Engineering a nanobody against microtubule-actin cross-linking factor 1

The surface covered by this nanobody combined a helix, the acidic loop that followed it and a stretch near the amino terminus of the target, a fragment of microtubule-actin cross-linking factor 1. All structures were computed, and the effect of each mutation was inferred from those models rather than measured.

Target: GPGGHMANFDFDVWRKKYMRWMNHKKSRVMDFFRRIDKDQDGKITRQEFIDGILASKFPTTKLEMTAVADIFDRDGDGYIDYYEFVAALHP

Starting nanobody: EVQLVESGGGLVQTGDSLRLSCAASGSTEPFLLMAWFRQAPGKQRELVARVFRAGTTVYADFAKVRFTISRDTAKQTVYLQMSSLRPEDTAVYYCAVLHNFRYYWGQGTQVTVSS

Structure prediction before any mutation:
């Protein structure tokens, strides 16, 4: 059947793993996404966001990245507000 | 607690149409996103379509022509209108919502499309 605990994605769990990993690598999340954001408007494409984190080798899955992208693509236009994402990492 | 109840699945013939419904409860605010996923035997769960609170819809490539997602915000209900059904659409279809940084899933409704 569907579900079990792994069917329900929980961002709070994911963000803690991500921040621990970024701190270990001594990498600043804001700087990473600013490098991708060519027009510096605080937004990058959904694909750039997903590909960027997967390329950084953080151990996560495409399904988890889809859930994270859905959270931060707030108006559904295919862009991620990475300022909002970074703020959510430090609640 | 968010609860999702799918309905509308069943056995149909190739070429038929079918409308799935999913009633969501557990939030006083409209969900940011409501979606349909599907899972065929032996395959991974895959997105079919999503609809955001703002009304924007996003479809998987296979669904763009034949399926339509919509939502009724007052009823907190999402629908999937499926047309020109094919045997490869056979799957359990799951309703999902995004609420408070969490994805929640329904129990699923079986759609079986015979030749």
């Amino acid at each position: 059947g569907p579900g079990g605990h792994m069917a329900n994605f929980d961002f709070d769990v994911w963000r803690k793993k991500y921040m621990r990993w970024m701190n270990h690598k001594k990498s600043r999340v804001m700087d990473f996404f600013r490098r991708i954001d060519k027009d510096q408007d605080g937004k990058i494409t959904r694909q750039e966001f997903i590909d960027g984190i997967l390329a950084s080798k953080f151990p996560t899955t495409k399904l988890e990245m889809t859930a994270v992208a859905d959270i931060f693509d707030r108006d559904g236009d295919g862009y991620i507000d990475y300022y909002e994402f970074v703020a959510a990492l430090h609640p | 607690e968010v609860q999702l109840v799918e309905s509308g699945g069943g056995l149909v013939q190739t070429g038929d149409s079918l409308r799935l419904s999913c009633a969501a409860s557990g939030s006083t605010e409209p969900f940011l996103l409501m979606a349909w996923f599907r899972q065929a035997p032996g395959k991974q769960r895959e997105l079919v379509a999503r609809v955001f609170r703002a009304g924007t819809t996003v479809y998987a490539d296979f669904a763009k022509v034949r399926f339509t997602i919509s939502r009724d915000t007052a009823k907190q209900t999402v629908y999937l209108q499926m047309s020109s059904l094919r045997p490869e659409d056979t799957a359990v279809y799951y309703c999902a919502v995004l609420h408070n940084f969490r994805y929640y899933w329904g129990q699923g409704t079986q759609v079986t499309v015979s030749s």

Residues are numbered sequentially along each chain, not by an antibody scheme. Target Asp70, on the helix, met all three binding loops of the nanobody: Leu33 of CDR1, Arg50 of CDR2, and Leu98 and Tyr103 of CDR3. CDR2 also lay over target Asp75 and Gly76, while CDR3 reached target Asp10 and Phe11. Each mutant was made from the best nanobody so far, called the template.

Following T56V, the target was predicted to be bound about as well as by the template. In CDR2, Thr56 had hydrogen-bonded to the backbone of target Asp75 and rested on Gly76. Valine, similar in shape but without a hydroxyl, kept only the packing, and binder Trp105 gained contact with target Met6. The hydrogen bond appeared dispensable, and the template was unchanged.

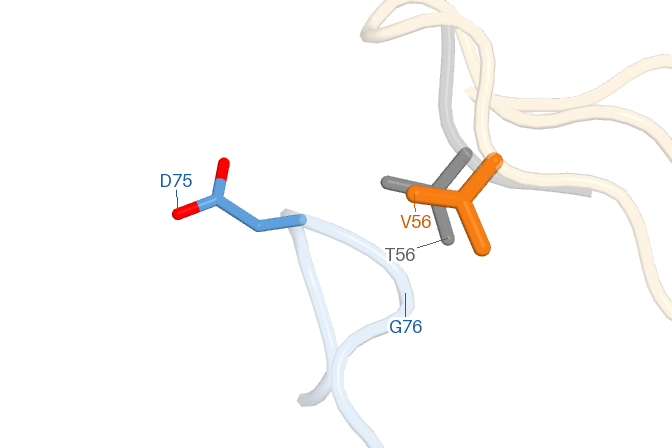
T56V beside target Asp75 and Gly76, with the old side chain gray, the new one orange and target residues blue. Throughout, dashed lines are the polar contacts of just the one model drawn; only those that persist from model to model count as bonds in the text.

The predicted effect of F52M with L98H was a large fall in target engagement. Phe52 of CDR2 had covered target Gly76, and Leu98 of CDR3 had packed against Asp70 and Ile71 on the target helix. The mutant could not be placed reliably. A polar histidine may have suited Ile71 poorly, but either mutation could have been responsible.

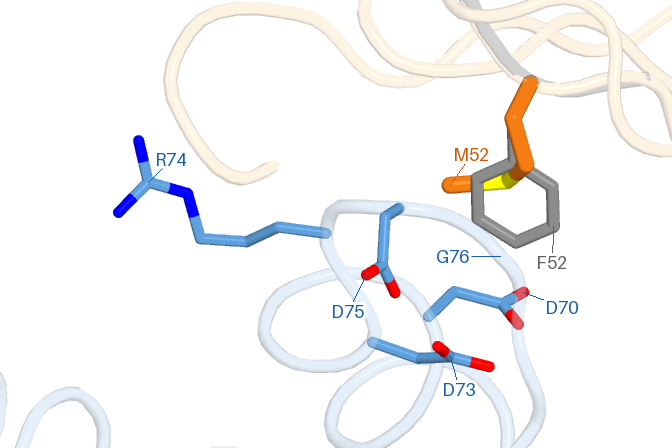
F52M, laid onto the template's pose, near target Asp70 and the loop from Asp73 to Gly76.

With E29S, F52L and F101L in place, the nanobody was expected to bind less well. Glu29 of CDR1 had made no lasting contact, whereas Phe52 had covered target Gly76 and Phe101 of CDR3 had packed against target Phe11, Ile71 and Phe72. Two aromatic rings were removed at once, and no dependable pose emerged to show which change mattered.

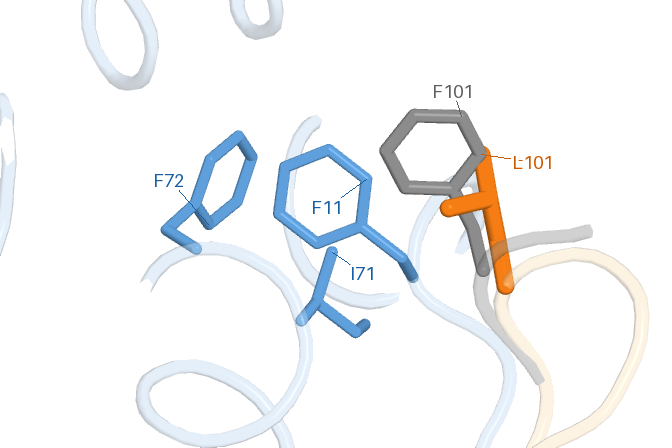
F101L beside target Phe11, Ile71 and Phe72.

Versus the template, the mutant carrying E29S, R53S and F101L was predicted to be the stronger binder, and it became the new template. Neither position 29 nor position 53, in CDR2, held the target before or after. Leu101 kept the backbone hydrogen bond and packing with target Phe11 but gave up Ile71 and Phe72. The nanobody shifted, bringing framework Phe37 onto target Leu63 and Thr66, and framework Arg45 onto target Met6. Binder Leu32 drew back from target Ile71 and Arg74, and binder Trp105 left target Ala7. The new seating may have explained the gain, which could not be assigned to one mutation.

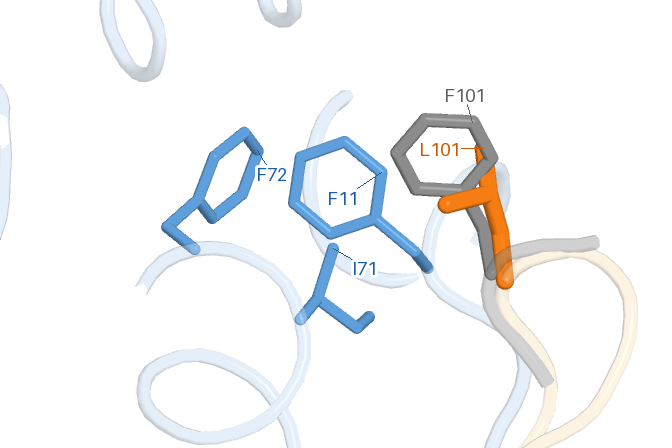
F101L, here accompanying E29S and R53S, with target Phe11, Ile71 and Phe72.

After L32H and L33T, the target was predicted to be bound far more weakly than by the template. In CDR1, Leu32 had only grazed target Asp70 and Arg74, while Leu33 had packed against Asp70. The model found no convincing placement for the more polar pair, perhaps because the shorter threonine could not supply that packing.

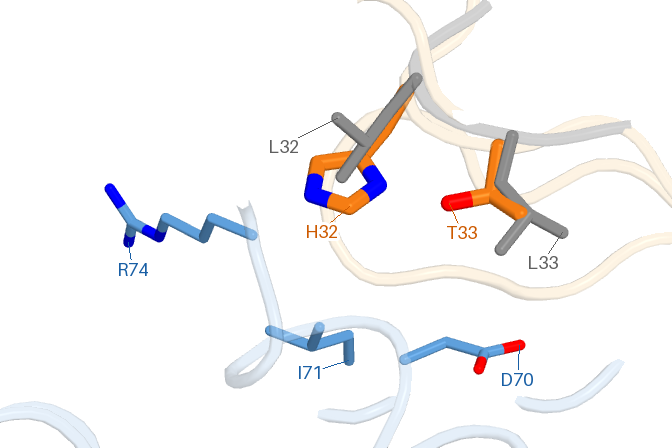
L32H and L33T near target Asp70, Ile71 and Arg74.

The computed effect of L33Q alone was a sharp reduction in engagement. Glutamine can hydrogen-bond to a carboxylate, yet replacing the leucine against target Asp70 left the complex without a reliable pose. This suggested that position 33 needed nonpolar bulk even beside a charged residue.

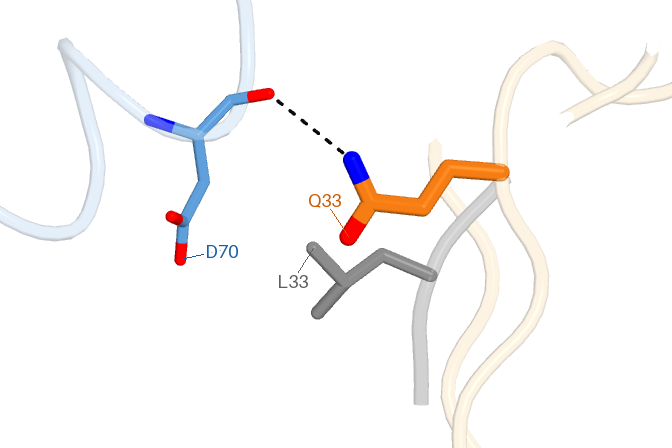
L33Q next to target Asp70.

With L101G, the nanobody was expected to bind much less well, and its position became uncertain. Leu101 had held target Phe11 through both its backbone and its side chain. Glycine could in principle keep the backbone hydrogen bond, but it offered no side chain for packing and probably loosened CDR3.

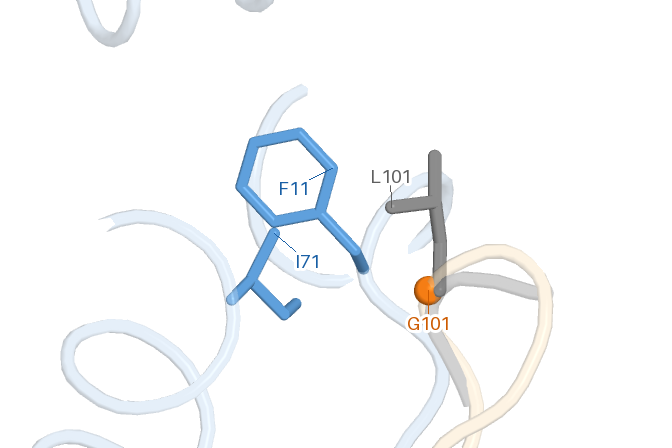
L101G beside target Phe11 and Ile71.

Relative to the template, the F52L mutant was the stronger binder in the model, and it was carried forward. Phe52 had lain on target Arg74 and Gly76. The smaller leucine settled on Asp75, while binder Thr56 lost its hydrogen bond to that residue and its packing on Gly76. These contacts did not clearly explain the gain. The mutant differed from the unsuccessful E29S, F52L and F101L combination only by R53S, so position 53 seemed to matter in this background despite having no steady contact.

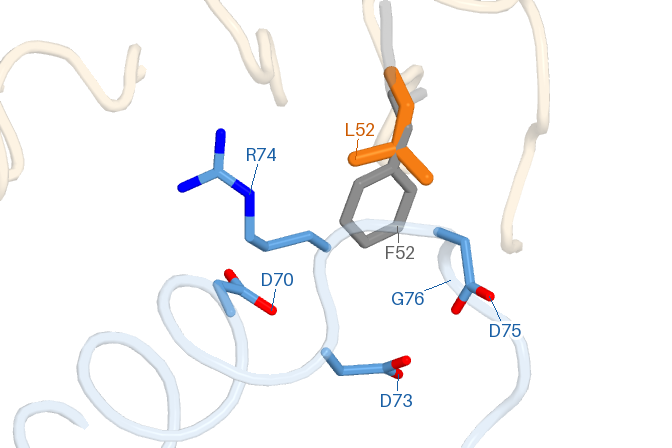
F52L near target Asp70 and the loop from Asp73 to Gly76.

Following L101V, Y103Q and Y104G, the target was predicted to be bound far worse than by the template. In that template, Leu101 touched target Phe11 and Ile71, and Tyr104 touched target Asn8. Tyr103 paired its backbone with target Phe9, packed on Phe9, Ala67 and Asp70, and hydrogen-bonded to Asp70. Shrinking all three CDR3 side chains presumably removed too much of this surface, and no settled pose remained.

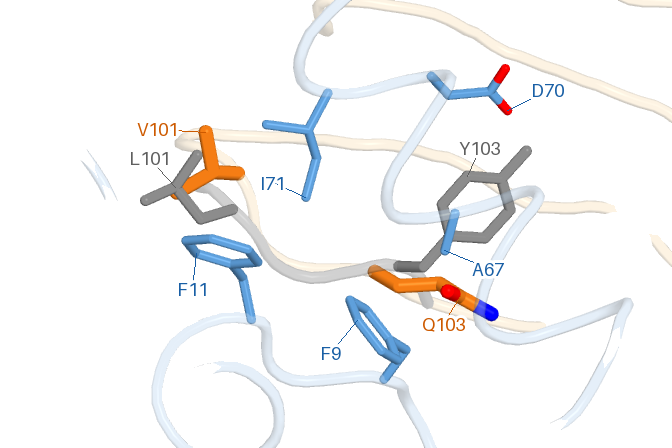
L101V and Y103Q, laid onto the template's pose, with target Phe9, Phe11, Ala67, Asp70 and Ile71.

The modelled effect of L32F, L98Y and Y103H was a severe loss of engagement, with no trustworthy placement. Leu32 had merely brushed target Arg74, but Leu98 and Tyr103 had both pressed on the target helix at Asp70. Tyrosine may have crowded position 98, and histidine may have been too short to reproduce the hydrogen bond from position 103.

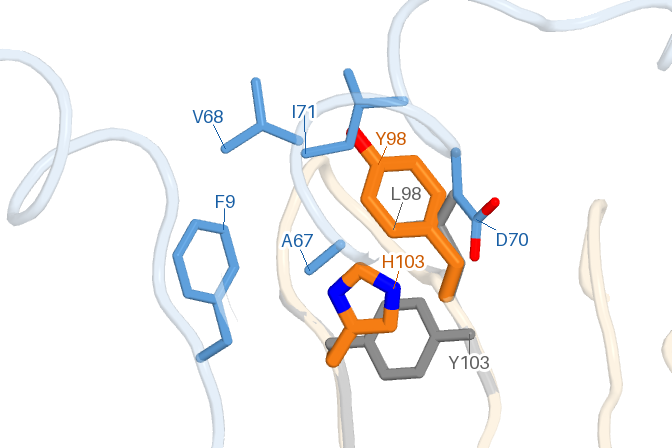
Y103H and L98Y, superposed on the template's pose, with target Phe9, Ala67, Val68, Asp70 and Ile71.

Carrying L33K and L52D, the nanobody was expected to bind far more weakly. The two leucines had packed on target Asp70 and Asp75, respectively, and the mutant had no clear pose. Lysine might seem a natural partner for Asp70, but it sacrificed a nonpolar contact, while the new aspartate would have faced an acidic loop. Either could have been costly.

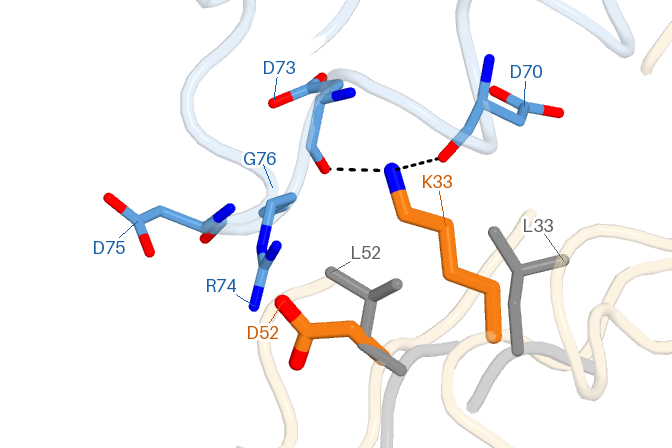
L33K and L52D near target Asp70 and the loop from Asp73 to Gly76.

Against the template, the mutant with L32E and R50H was predicted to be much the weaker binder. Leu32 had been peripheral, near target Arg74, whereas Arg50 had formed a salt bridge with target Asp70 despite the like charge of nearby target Arg46. Histidine, shorter and mostly neutral, was unlikely to keep that bridge, which may be why the model could not place the mutant.

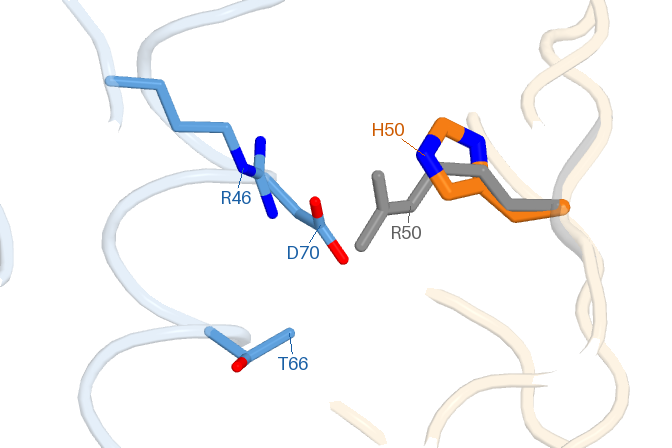
R50H, laid onto the template's pose, with target Arg46, Thr66 and Asp70.

Following L98I, the target was predicted to be bound far less well, and the pose became unreliable. Isoleucine matches leucine in size and is just as nonpolar, but it branches closer to the backbone. The fit against target Asp70 and Ile71 therefore seemed to depend on exact shape.

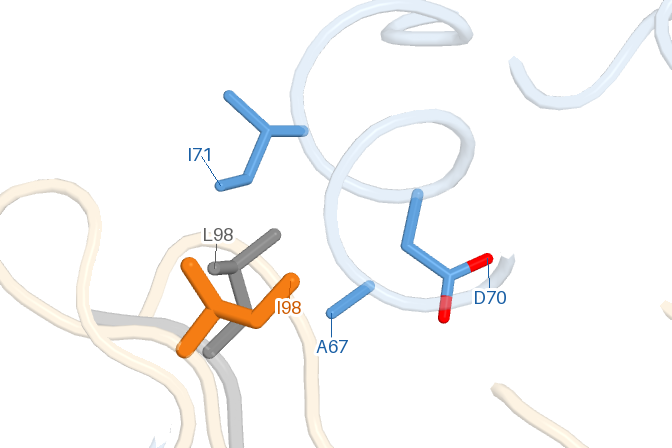
L98I beside target Ala67, Asp70 and Ile71.

The predicted effect of L32I, R50P and Y103K was a steep drop in engagement. Leu32 had contributed little contact, but Arg50 and Tyr103 had supplied the salt bridge and hydrogen bond to target Asp70. Proline could make no such bridge and may have distorted its strand, while lysine lacked the ring that had lain on target Phe9 and Ala67. No credible pose was found.

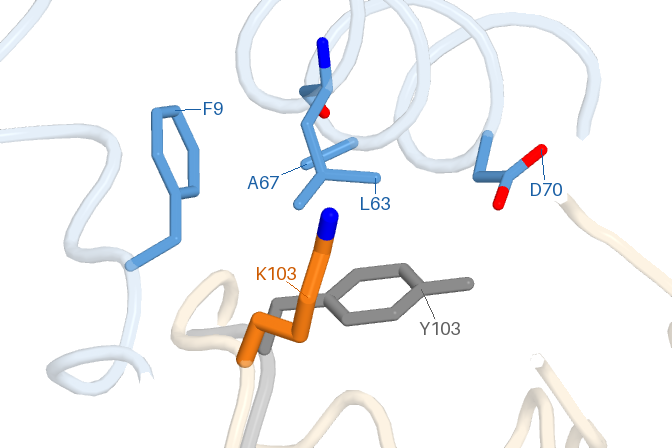
Y103K, superposed on the template's pose, with target Phe9, Leu63, Ala67 and Asp70.

With L52F, S53G and L101F, the nanobody was expected to bind less well than the template. Phe52 moved from target Asp75 back to Gly76, and binder Thr56 regained its contacts with that loop. Phe101 added target Phe72 to the Phe11 and Ile71 already touched, and position 53 remained out of contact. Restoring the earlier contacts thus brought no net benefit, although the glycine may also have contributed to the decline.

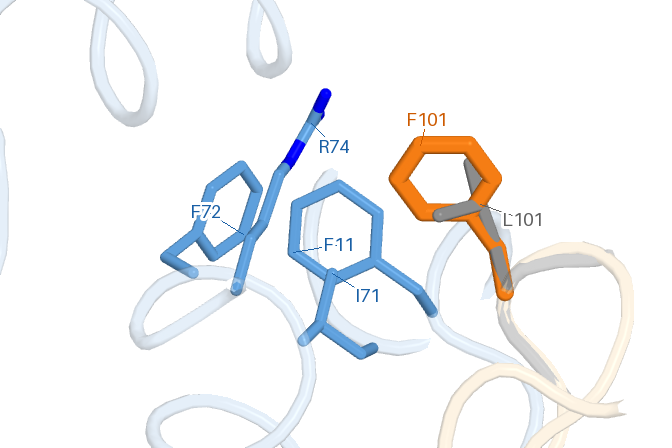
L101F near target Phe11, Ile71, Phe72 and Arg74.

Versus the template, the mutant bearing T56D, V58R and L101M was predicted to be a far weaker binder and had no dependable pose. Thr56 and Val58 of CDR2 had lightly touched target Asp75 and Gly76, and Leu101 had packed on target Phe11 and Ile71. Repulsion between the new aspartate and Asp75, the bulk of arginine or the flexibility of methionine could each have played a part.

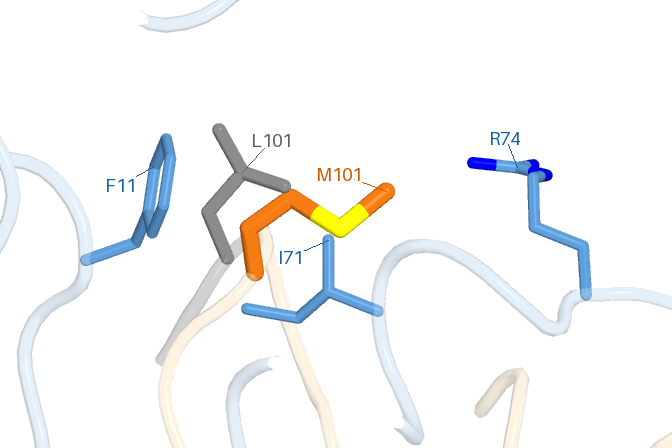
L101M, laid onto the template's pose, with target Phe11, Ile71 and Arg74.

After L98F, the target was predicted to be bound much worse than by the template. The nanobody adopted a different pose, in which Phe98 lay against target Phe72, Arg74 and Glu84 instead of Asp70 and Ile71. The ring apparently did not fit the original site, reinforcing the inference that this position required the shape of leucine.

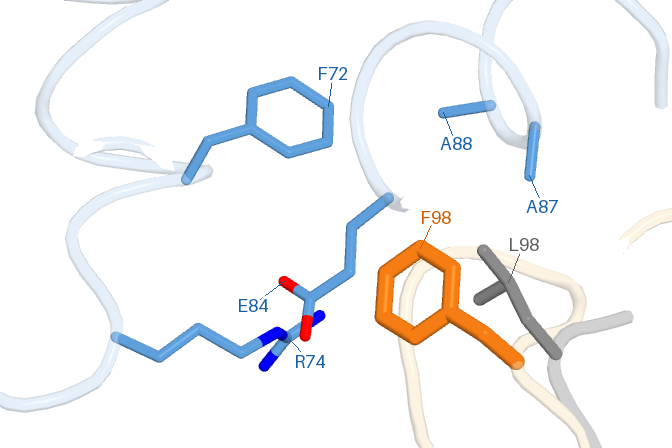
L98F in the mutant's pose, with the template superposed, near target Phe72, Arg74, Glu84, Ala87 and Ala88.

The computed effect of R50K with N100G was a large improvement in engagement, and both mutations were kept. Lys50 preserved the salt bridge to target Asp70 and still lay near target Arg46. Position 100 in CDR3 made no steady contact as either residue, and neighboring Leu101 lost its packing on target Ile71. The contacts did not account for the gain. Lysine may have fitted better, or glycine may have eased the turn of CDR3, but the two were not tested separately.

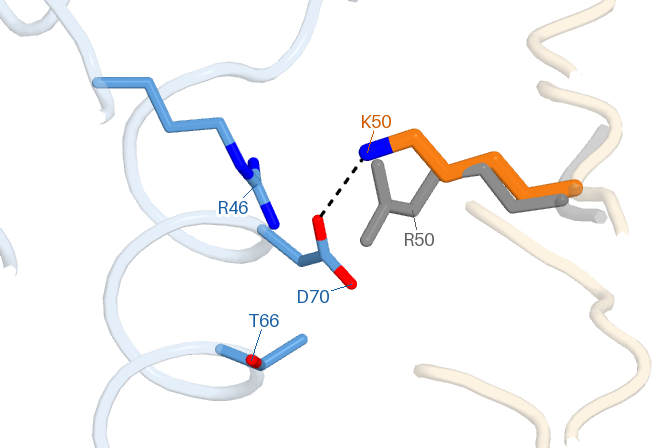
R50K with target Arg46, Thr66 and Asp70.

This mutant was the best design overall, with a confidently modelled interface and far better predicted binding than the starting nanobody. It carried E29S, R50K, F52L, R53S, N100G and F101L.

Final nanobody: EVQLVESGGGLVQTGDSLRLSCAASGSTSPFLLMAWFRQAPGKQRELVAKVLSAGTTVYADFAKVRFTISRDTAKQTVYLQMSSLRPEDTAVYYCAVLHGLRYYWGQGTQVTVSS

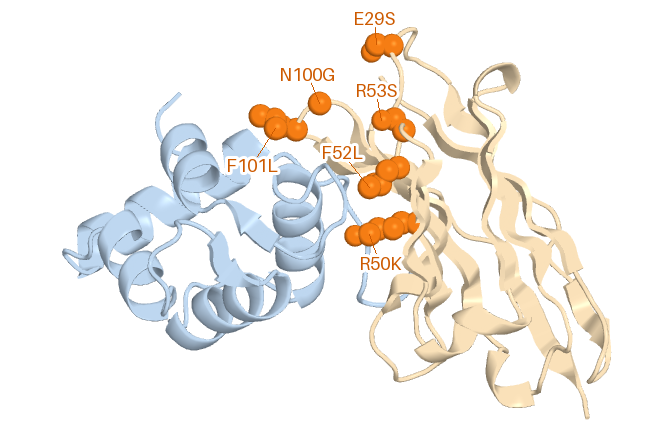
The final complex, with the target pale blue, the nanobody pale orange and side chains that differ from the start shown as orange spheres.

The predictions favored a binder that surrounded target Asp70 with a long positive side chain at position 50, a tyrosine at 103 and leucines at 33 and 98. Along the target's amino-terminal stretch, they favored CDR3 backbone hydrogen bonds to Phe9 and Phe11, with binder Leu101 packed on Phe11, binder Arg102 bridging to Asp10 and binder Tyr104 on Asn8. Framework Phe37, Arg45 and Trp105 together covered target Met6, Leu63 and Thr66, although these framework residues and Arg102 were never varied. At the acidic loop, leucine was preferred at position 52 once serine occupied 53, and the hydrogen bond from binder Thr56 was expendable.

The models argued against a polar residue at binder position 33, glycine at 101, and even a close substitute for leucine at 98. Mutants that removed the positive charge at 50, replaced Tyr103 or set an aspartate against the acidic loop also fared badly, though always alongside other mutations. Overall, the predictions favored closely fitting side chains around Asp70 over larger ones that simply touched more of the target.